A binder for this site on the DAC domain of DisA, the DNA integrity scanning protein of Mycobacterium tuberculosis, faces a mixed surface. A loop and a short helix present hydrophobic side chains among charged groups and exposed backbone, and covering the former must not leave the latter without water or a polar partner.

Target sequence: RPTLREAVARLAPGTGLRDGLERILRGRTGALIVLGHDENVEAICDGGFSLDVRYAATRLRELCKMDGAVVLSTDGSRIVRANVQLVPDPSIPTDESGTRHRSAERAAIQTGYPVISVSHSMNIVTVYVRGERHVLTDS

Starting nanobody (VHH) sequence: QWQLVESGGGLVQAGGSLRLSCTASGFTFSSATMGWYRQTAGNEREWVAFIDTNGKSHYADSVKGRFTISRDNAKNTVYLQMNSLKPEDTAVYYCAASGRGRSRPSWGQGTPVTVSS

A model of the two together, with the target as the first chain:
Amino acid sequence: RPTLREAVARLAPGTGLRDGLERILRGRTGALIVLGHDENVEAICDGGFSLDVRYAATRLRELCKMDGAVVLSTDGSRIVRANVQLVPDPSIPTDESGTRHRSAERAAIQTGYPVISVSHSMNIVTVYVRGERHVLTDS
Amino acid sequence: QWQLVESGGGLVQAGGSLRLSCTASGFTFSSATMGWYRQTAGNEREWVAFIDTNGKSHYADSVKGRFTISRDNAKNTVYLQMNSLKPEDTAVYYCAASGRGRSRPSWGQGTPVTVSS
Repeated sequence: RPTLREAVARLAPGTGLRDGLERILRGRTGALIVLGHDENVEAICDGGFSLDVRYAATRLRELCKMDGAVVLSTDGSRIVRANVQLVPDPSIPTDESGTRHRSAERAAIQTGYPVISVSHSMNIVTVYVRGERHVLTDS
Repeated sequence: QWQLVESGGGLVQAGGSLRLSCTASGFTFSSATMGWYRQTAGNEREWVAFIDTNGKSHYADSVKGRFTISRDNAKNTVYLQMNSLKPEDTAVYYCAASGRGRSRPSWGQGTPVTVSS
């Protein structure tokens, strides 16, 4: 499972994931993105579509317009789920107040994969990894 | 058991239009997110459009502005209006349905669309 430092490195300027997040912020939509896929991730997914398409920043932006979460393959090369409701264990503690941020933190703790939450109202990107968090600003 | 039946595919010249239909049965249609996918030989199935339970539409960049997805919950039917068709739109088009409590979408048999130049 990746560390926070490794997860944040995937968001460096020039990466495909960073391009996708910047497109989401410009579109002023929220997003919830899981950066990994295995049986533990599937166990917290309710409903939604199964995909298997190569990652592209434009695809990420469009799929994130749907309610719920988008799930990438563990190496980030494919988009594997969209429109899923994340239902992590509600007993996992979180200091976050918003439903999307609370789900993201709990999912990251439960699965061990990075989870990204994008808040259009605050214009921030937050990365959650194993109980740690990192806030990116749009500049 | 969720059943989806696509219709309306065919052969059309570039610049033309087609309207695909997908009739659903065996589930509460109004509670399902509906979608269209397409597939060419030797390639992965690619999403085209989704429409949620509130009627909000989402489109792949390649079809935005040319295709319109809509739903009629009274008829358990989702539509794809395809305008300004191009040869690269040639594919088998699949209707898909997804909802709570299902880990995978249900698929129809597909309806072939051929756009000649």

All structures and binding outcomes here come from computation, not measurement. Numbering runs sequentially along each chain, and residues belong to the binder unless marked as the target's. Each round is compared with its parent, the best design so far.

Problem 1. What follows from two enlargements in CDR3, A96M and P105Y?

Solution. The pair is predicted to impair binding and is dropped. In the parent, A96 grazes target F49, while P105 rests against target F49 and S50. The variant cannot be placed reliably, so crowding around that phenyl ring is only a possible explanation.

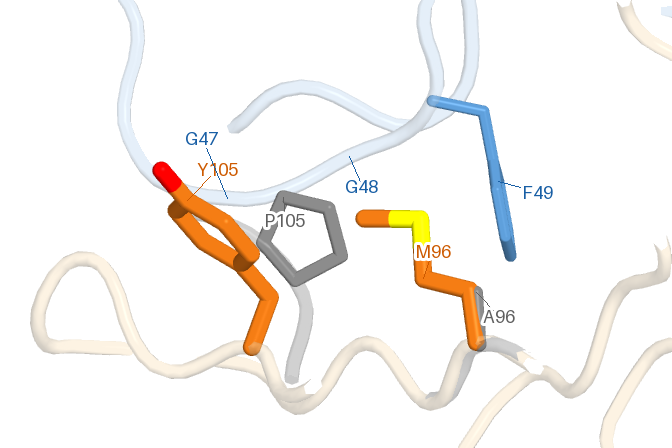
A96M and P105Y near target G47, G48 and F49, with the parent overlaid on the new pose (old side chains gray, new ones orange, target residues blue). The close-ups each come from a single predicted structure, whose polar contacts are dashed; the description keeps to bonds found in a majority of the models.

Problem 2. How does the design respond to H58F in CDR2 with G99S in CDR3?

Solution. Predicted affinity increases, and this becomes the parent. F58 keeps the histidine's contacts with target K65 and M66 and also reaches target E62. A phenyl ring may suit the methionine and the hydrocarbon stems of its charged neighbours. S99, like glycine, only brushes target G47, but this round cannot apportion the credit.

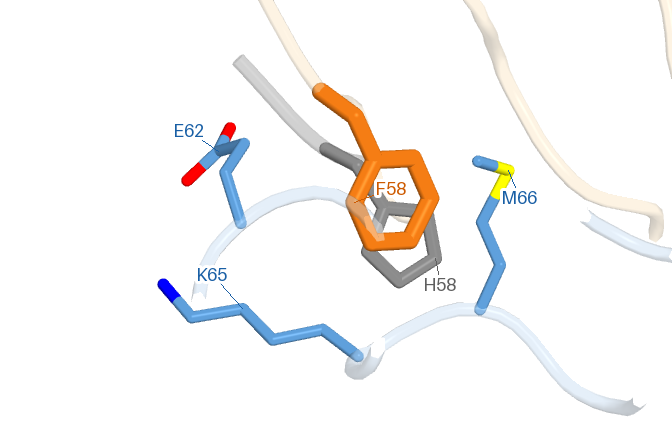
H58F beside target E62, K65 and M66.

Problem 3. What do S57A and F58H do together in CDR2?

Solution. Predicted binding is essentially unchanged, so the parent stays. H58 lies against target E62, K65 and M66, as the phenylalanine does, and adds a hydrogen bond to the backbone of target E62. Position 57 has only marginal contact either way.

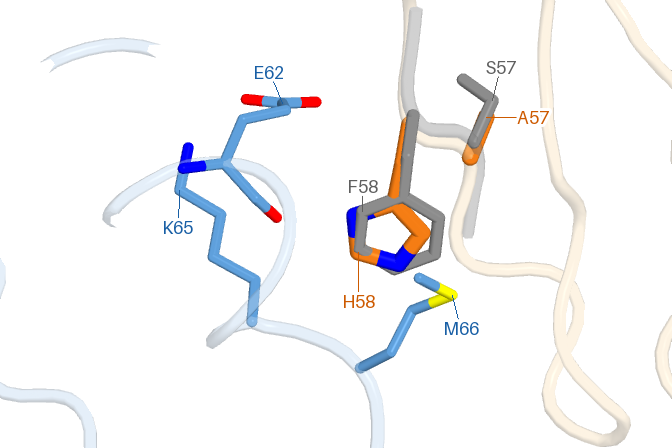
S57A and F58H with target E62, K65 and M66.

Problem 4. What happens with lysines in CDR2 and CDR3, F58K and A96K?

Solution. The modelled interface deteriorates sharply, and no dependable pose emerges. K58 would bring positive charge near target K65, and K96 a long, charged chain beside target F49. Either could be costly, and neither is kept.

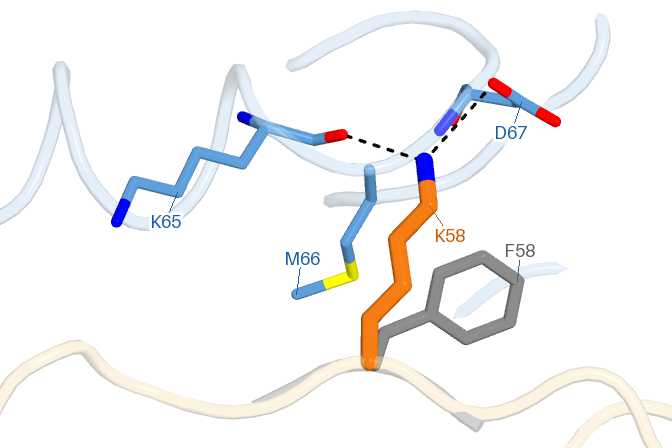
F58K near target K65, M66 and D67, with the parent overlaid on the new pose.

Problem 5. What does F58H do alone?

Solution. It is expected to reduce affinity. Histidine holds target K65 and M66 but loses target E62. The pose shifts, and the hydrogen bonds from S98 to target G48 and from G101 to target D46 disappear. By comparison, S57A seems to offset this cost in round 3, perhaps by altering how the histidine sits.

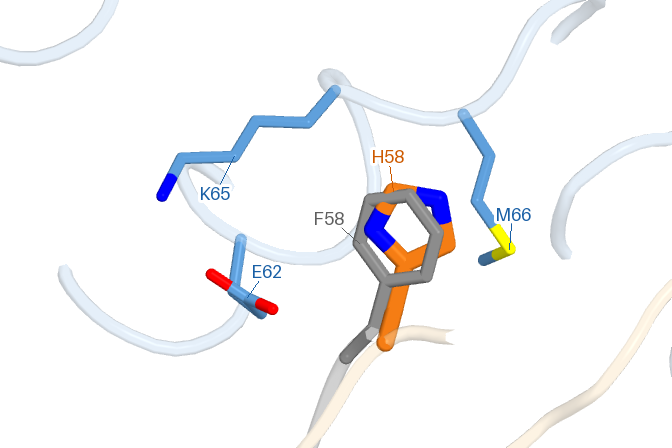
F58H beside target E62, K65 and M66.

Problem 6. Does R104S, which removes a charge from CDR3, matter?

Solution. It is predicted to improve binding and is carried forward. Neither arginine nor serine touches the target consistently, but neighbouring P105 gains contact with target F49. The effect is probably indirect, with a small neutral residue letting the loop settle differently.

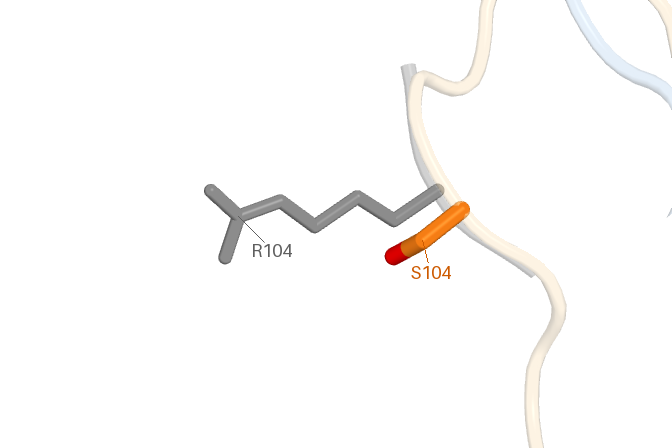
R104S, with no target residue near enough to draw.

Problem 7. How does M34L in CDR1 fare with F58N?

Solution. Predicted affinity holds about level, and the parent is retained. N58 touches target E62 and M66 but gives up target K65. Meanwhile binder D52 gains contact with target M66 and a hydrogen bond to the backbone of target D67, which may compensate for the missing ring. Position 34 remains at the fringe of target F49.

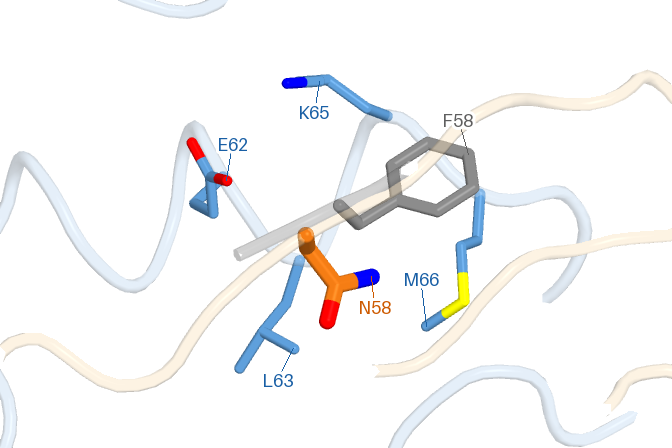
F58N among target E62, L63, K65 and M66.

Problem 8. What is the effect of removing a methyl group from CDR1 with T33S?

Solution. Predicted affinity decreases. Serine still meets target F49 and forms a hydrogen bond to target N83, yet the bonds from S98 to target G48 and from R100 to target Q85 are lost. Threonine's branched shape may help seat the aromatic ring and the adjacent CDR3.

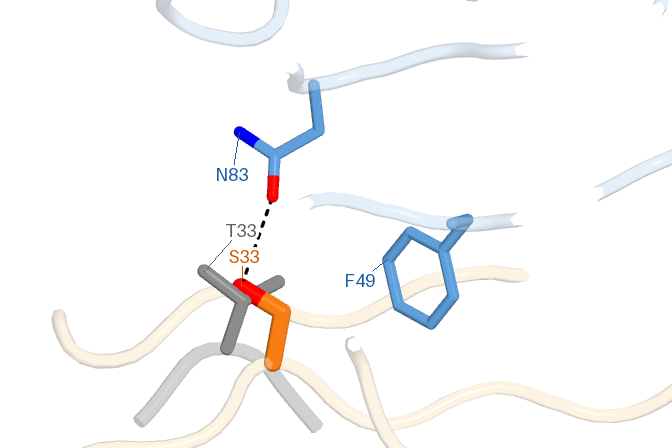
T33S beside target F49 and N83.

Problem 9. What comes of two branched residues in CDR3, S99T and P105I?

Solution. The modelled interface is about as good as before, and neither is adopted. I105 covers target F49, as proline does, and extends to target S50, while T99 only skims target G47. Position 105 appears to tolerate another aliphatic side chain.

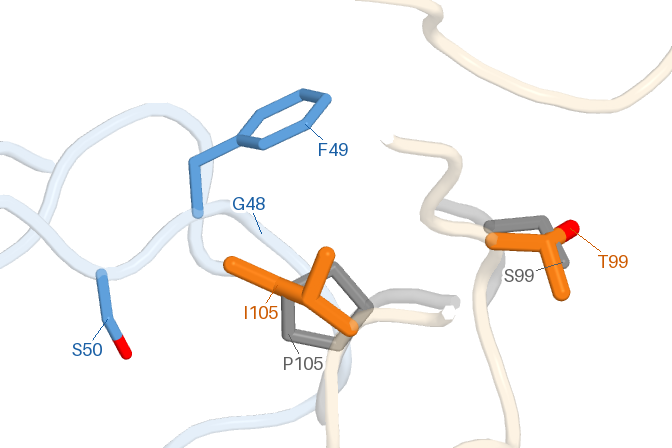
S99T and P105I with target G48, F49 and S50.

Problem 10. How do leucines in CDR1 and CDR3, T33L and A96L, perform?

Solution. They are predicted to impair binding severely. Both contact target F49, like the residues they replace, and L33 also reaches target N83. However, S98 loses its packing against target G48 and F49, and R102 its backbone hydrogen bond with target G47. The added bulk plausibly displaces CDR3.

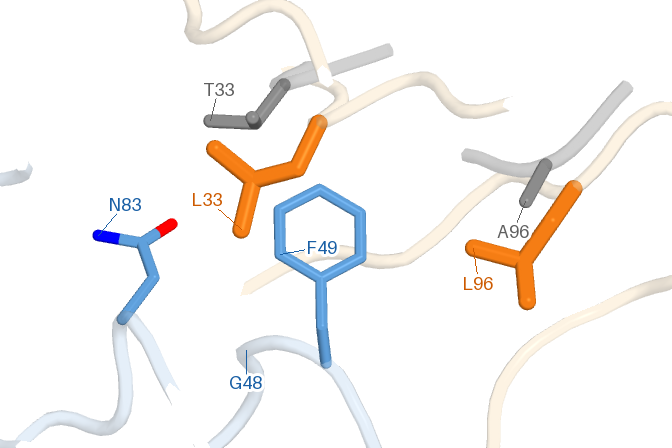
T33L and A96L around target G48, F49 and N83.

Problem 11. What does an indole in CDR3, S98W, bring?

Solution. The modelled interface deteriorates. Serine nestles against target G48 and F49 and hydrogen-bonds to the glycine's backbone. Tryptophan instead lies on target F49 and S50, bonding to the latter's backbone, while the pose shifts and Y37 loses its own bond there. A small polar residue seems to fit this loop better.

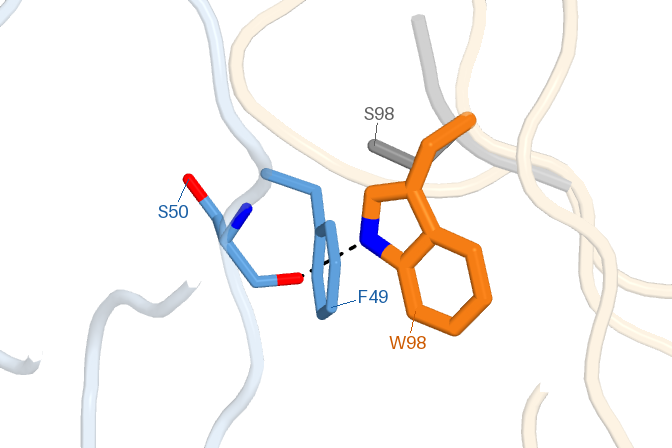
S98W near target F49 and S50, with the parent overlaid on the new pose.

Problem 12. What results from T53S with F58H, both in CDR2?

Solution. Predicted affinity decreases steeply. As in round 5, H58 lacks the contact with target E62, and here P105 also leaves target F49. Position 53 has no persistent contact before or after, so the contacts do not fully explain the size of the drop.

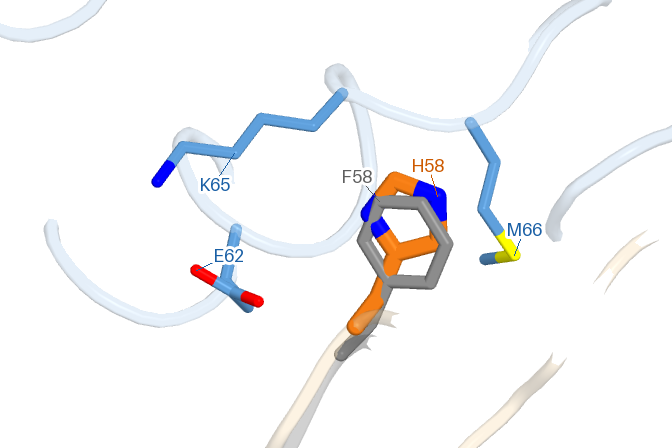
F58H with target E62, K65 and M66.

Problem 13. How does T33S combine with F58Y, which adds a hydroxyl to the ring?

Solution. The pair is expected to reduce affinity greatly. Y58 retains target E62, K65 and M66, and S33 bonds to target N83. But W47 parts from target L63, and the hydrogen bonds from Y59 to target E62 and from S98 to target G48 vanish. T33S alone costs less, suggesting that tyrosine adds a penalty.

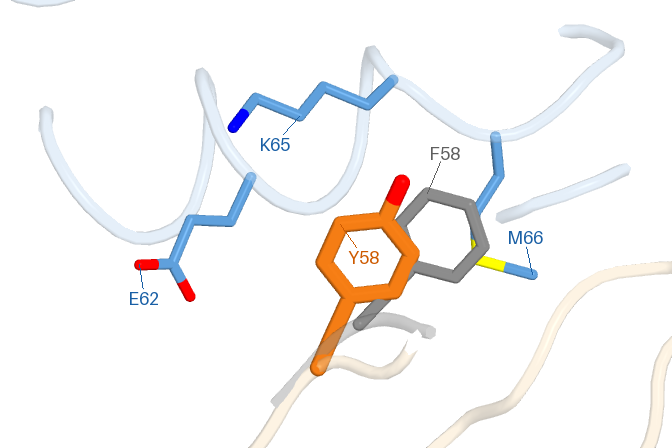
F58Y beside target E62, K65 and M66.

Problem 14. What happens when M34L accompanies the reversion S99G?

Solution. This combination is predicted to impair binding. Positions 34 and 99 keep their faint contacts with target F49 and G47, respectively. R100 gains a salt bridge to target D46, while Y59 loses its backbone bond to target E62. Any effect of the substitutions looks indirect.

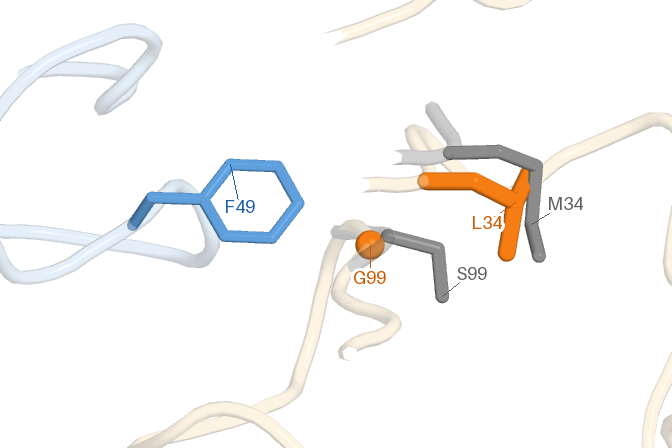
M34L and S99G with target F49.

Problem 15. What does S99G do by itself?

Solution. Predicted affinity decreases, so round 14 needs no contribution from M34L to explain it. G99 lightly brushes target D46 and G47, and adjacent S98 no longer rests on target G48. Glycine's flexibility may loosen CDR3, at least in this parent.

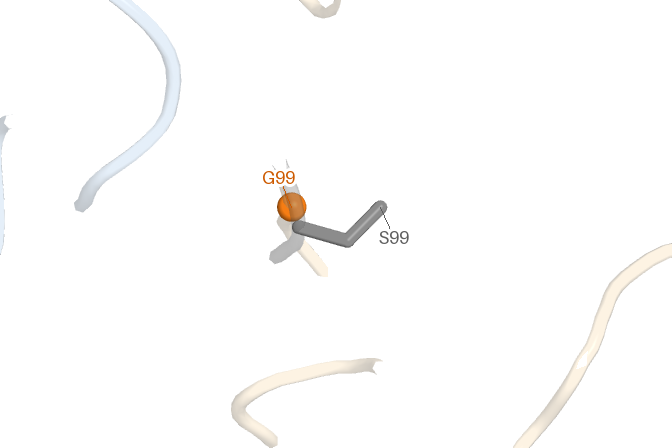
S99G, with no target residue close enough to show.

Problem 16. How does the design fare with F58Y and S99G?

Solution. The modelled interface deteriorates markedly. Y58 keeps target K65 and M66 but loses target E62, and P105 moves from target F49 to target S50. As in round 13, Y59 loses its backbone bond to target E62. The drop exceeds that of S99G alone, again suggesting that the ring hydroxyl is poorly accommodated.

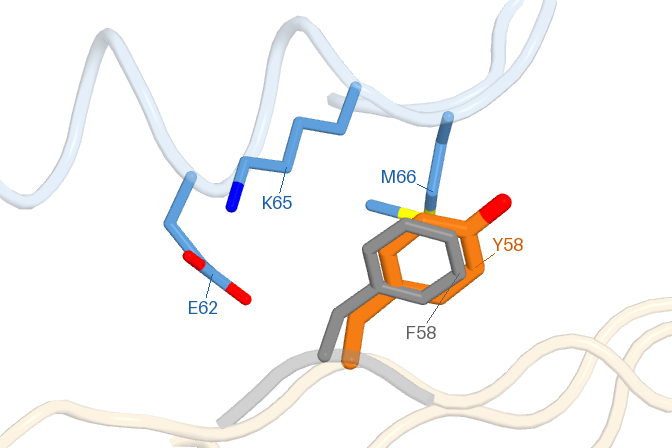
F58Y near target E62, K65 and M66.

Problem 17. What is the effect of A97N and S99Y in CDR3?

Solution. Together they are expected to reduce affinity substantially. Despite their size, N97 and Y99 still only graze target F49 and G47, respectively, while P105 trades target F49 for target S50. The loop may be distorted, but the contacts do not show which substitution is responsible.

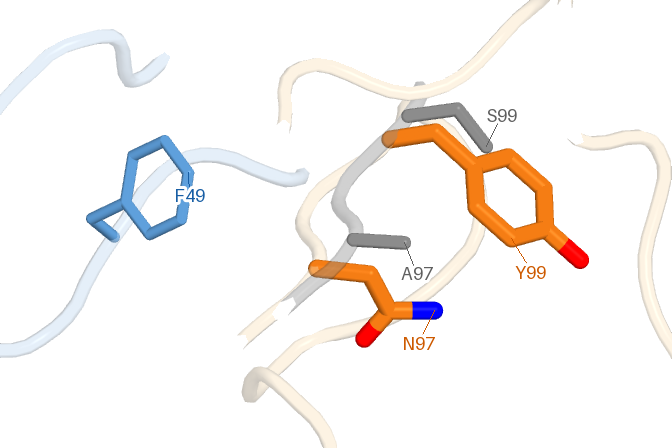
A97N and S99Y with target F49.

Problem 18. What follows from pairing F58N with S99G?

Solution. The pair is expected to enhance affinity and becomes the parent. N58 contacts only target E62, relinquishing target K65 and M66. As in round 7, binder D52 meets target M66 and bonds to the backbone of target D67, and T33 gains packing against target N83. Since S99G alone is unfavorable, asparagine earns the credit in this background, perhaps because its smaller size lets more of CDR2 approach.

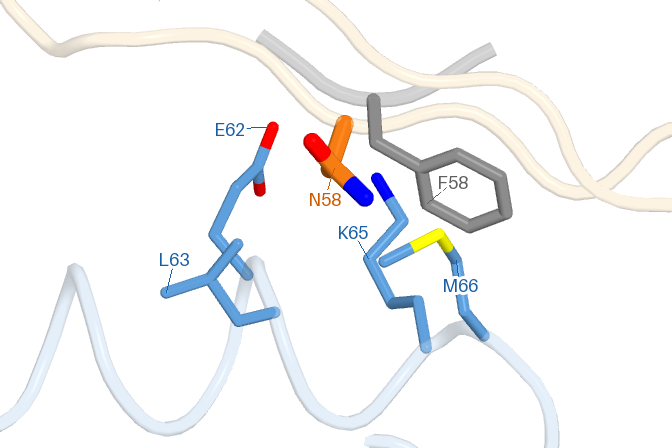
F58N beside target E62, L63, K65 and M66.

The design from round 18 is the best overall, with a confidently modelled interface and predicted binding far better than at the start. Position 99 has returned to glycine, so the net substitutions are H58N and R104S.

Final sequence: QWQLVESGGGLVQAGGSLRLSCTASGFTFSSATMGWYRQTAGNEREWVAFIDTNGKSNYADSVKGRFTISRDNAKNTVYLQMNSLKPEDTAVYYCAASGRGRSSPSWGQGTPVTVSS

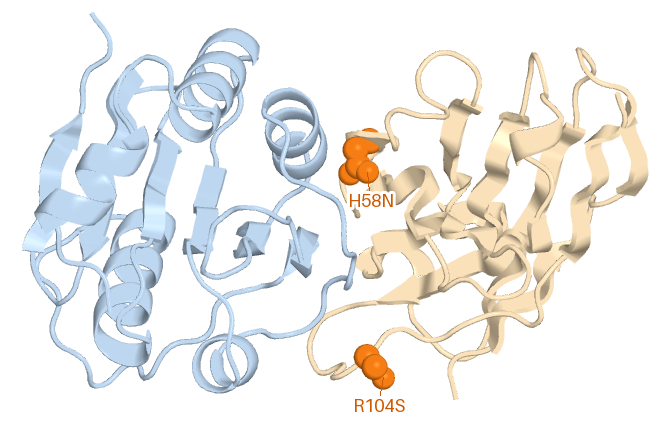
The final complex, with the target pale blue, the binder pale orange and the side chains that differ from the start as orange spheres.

The predictions favor a binder that surrounds target F49 closely without crowding it. Aromatic Y37 and F50 join compact T33, A96, S98 and P105 around that ring, while W47 and F50 between them cover target L51, L63 and M66. Threonine is preferred to serine at 33, serine to tryptophan at 98, and serine to arginine at 104. Isoleucine appears tolerable at 105.

Polar contacts border this hydrophobic centre. S98, G101 and R102 hydrogen-bond along the target loop from D46 to G48, and the backbones of S57 and Y59 engage the target helix. R100, D61 and K64 form salt bridges with target D46, R59 and E62, respectively. At 58, phenylalanine serves well alongside S99, but the favored combination is asparagine with G99, where binder D52 and N54 reach target D67.

The predictions disfavor tyrosine at 58 and the tested pairs that put bulk or charge at 96, or larger residues at 97 and 99. They favor side chains that leave the surrounding contacts in place, judged in combination, since a residue that is costly in one setting can belong to the best design in another.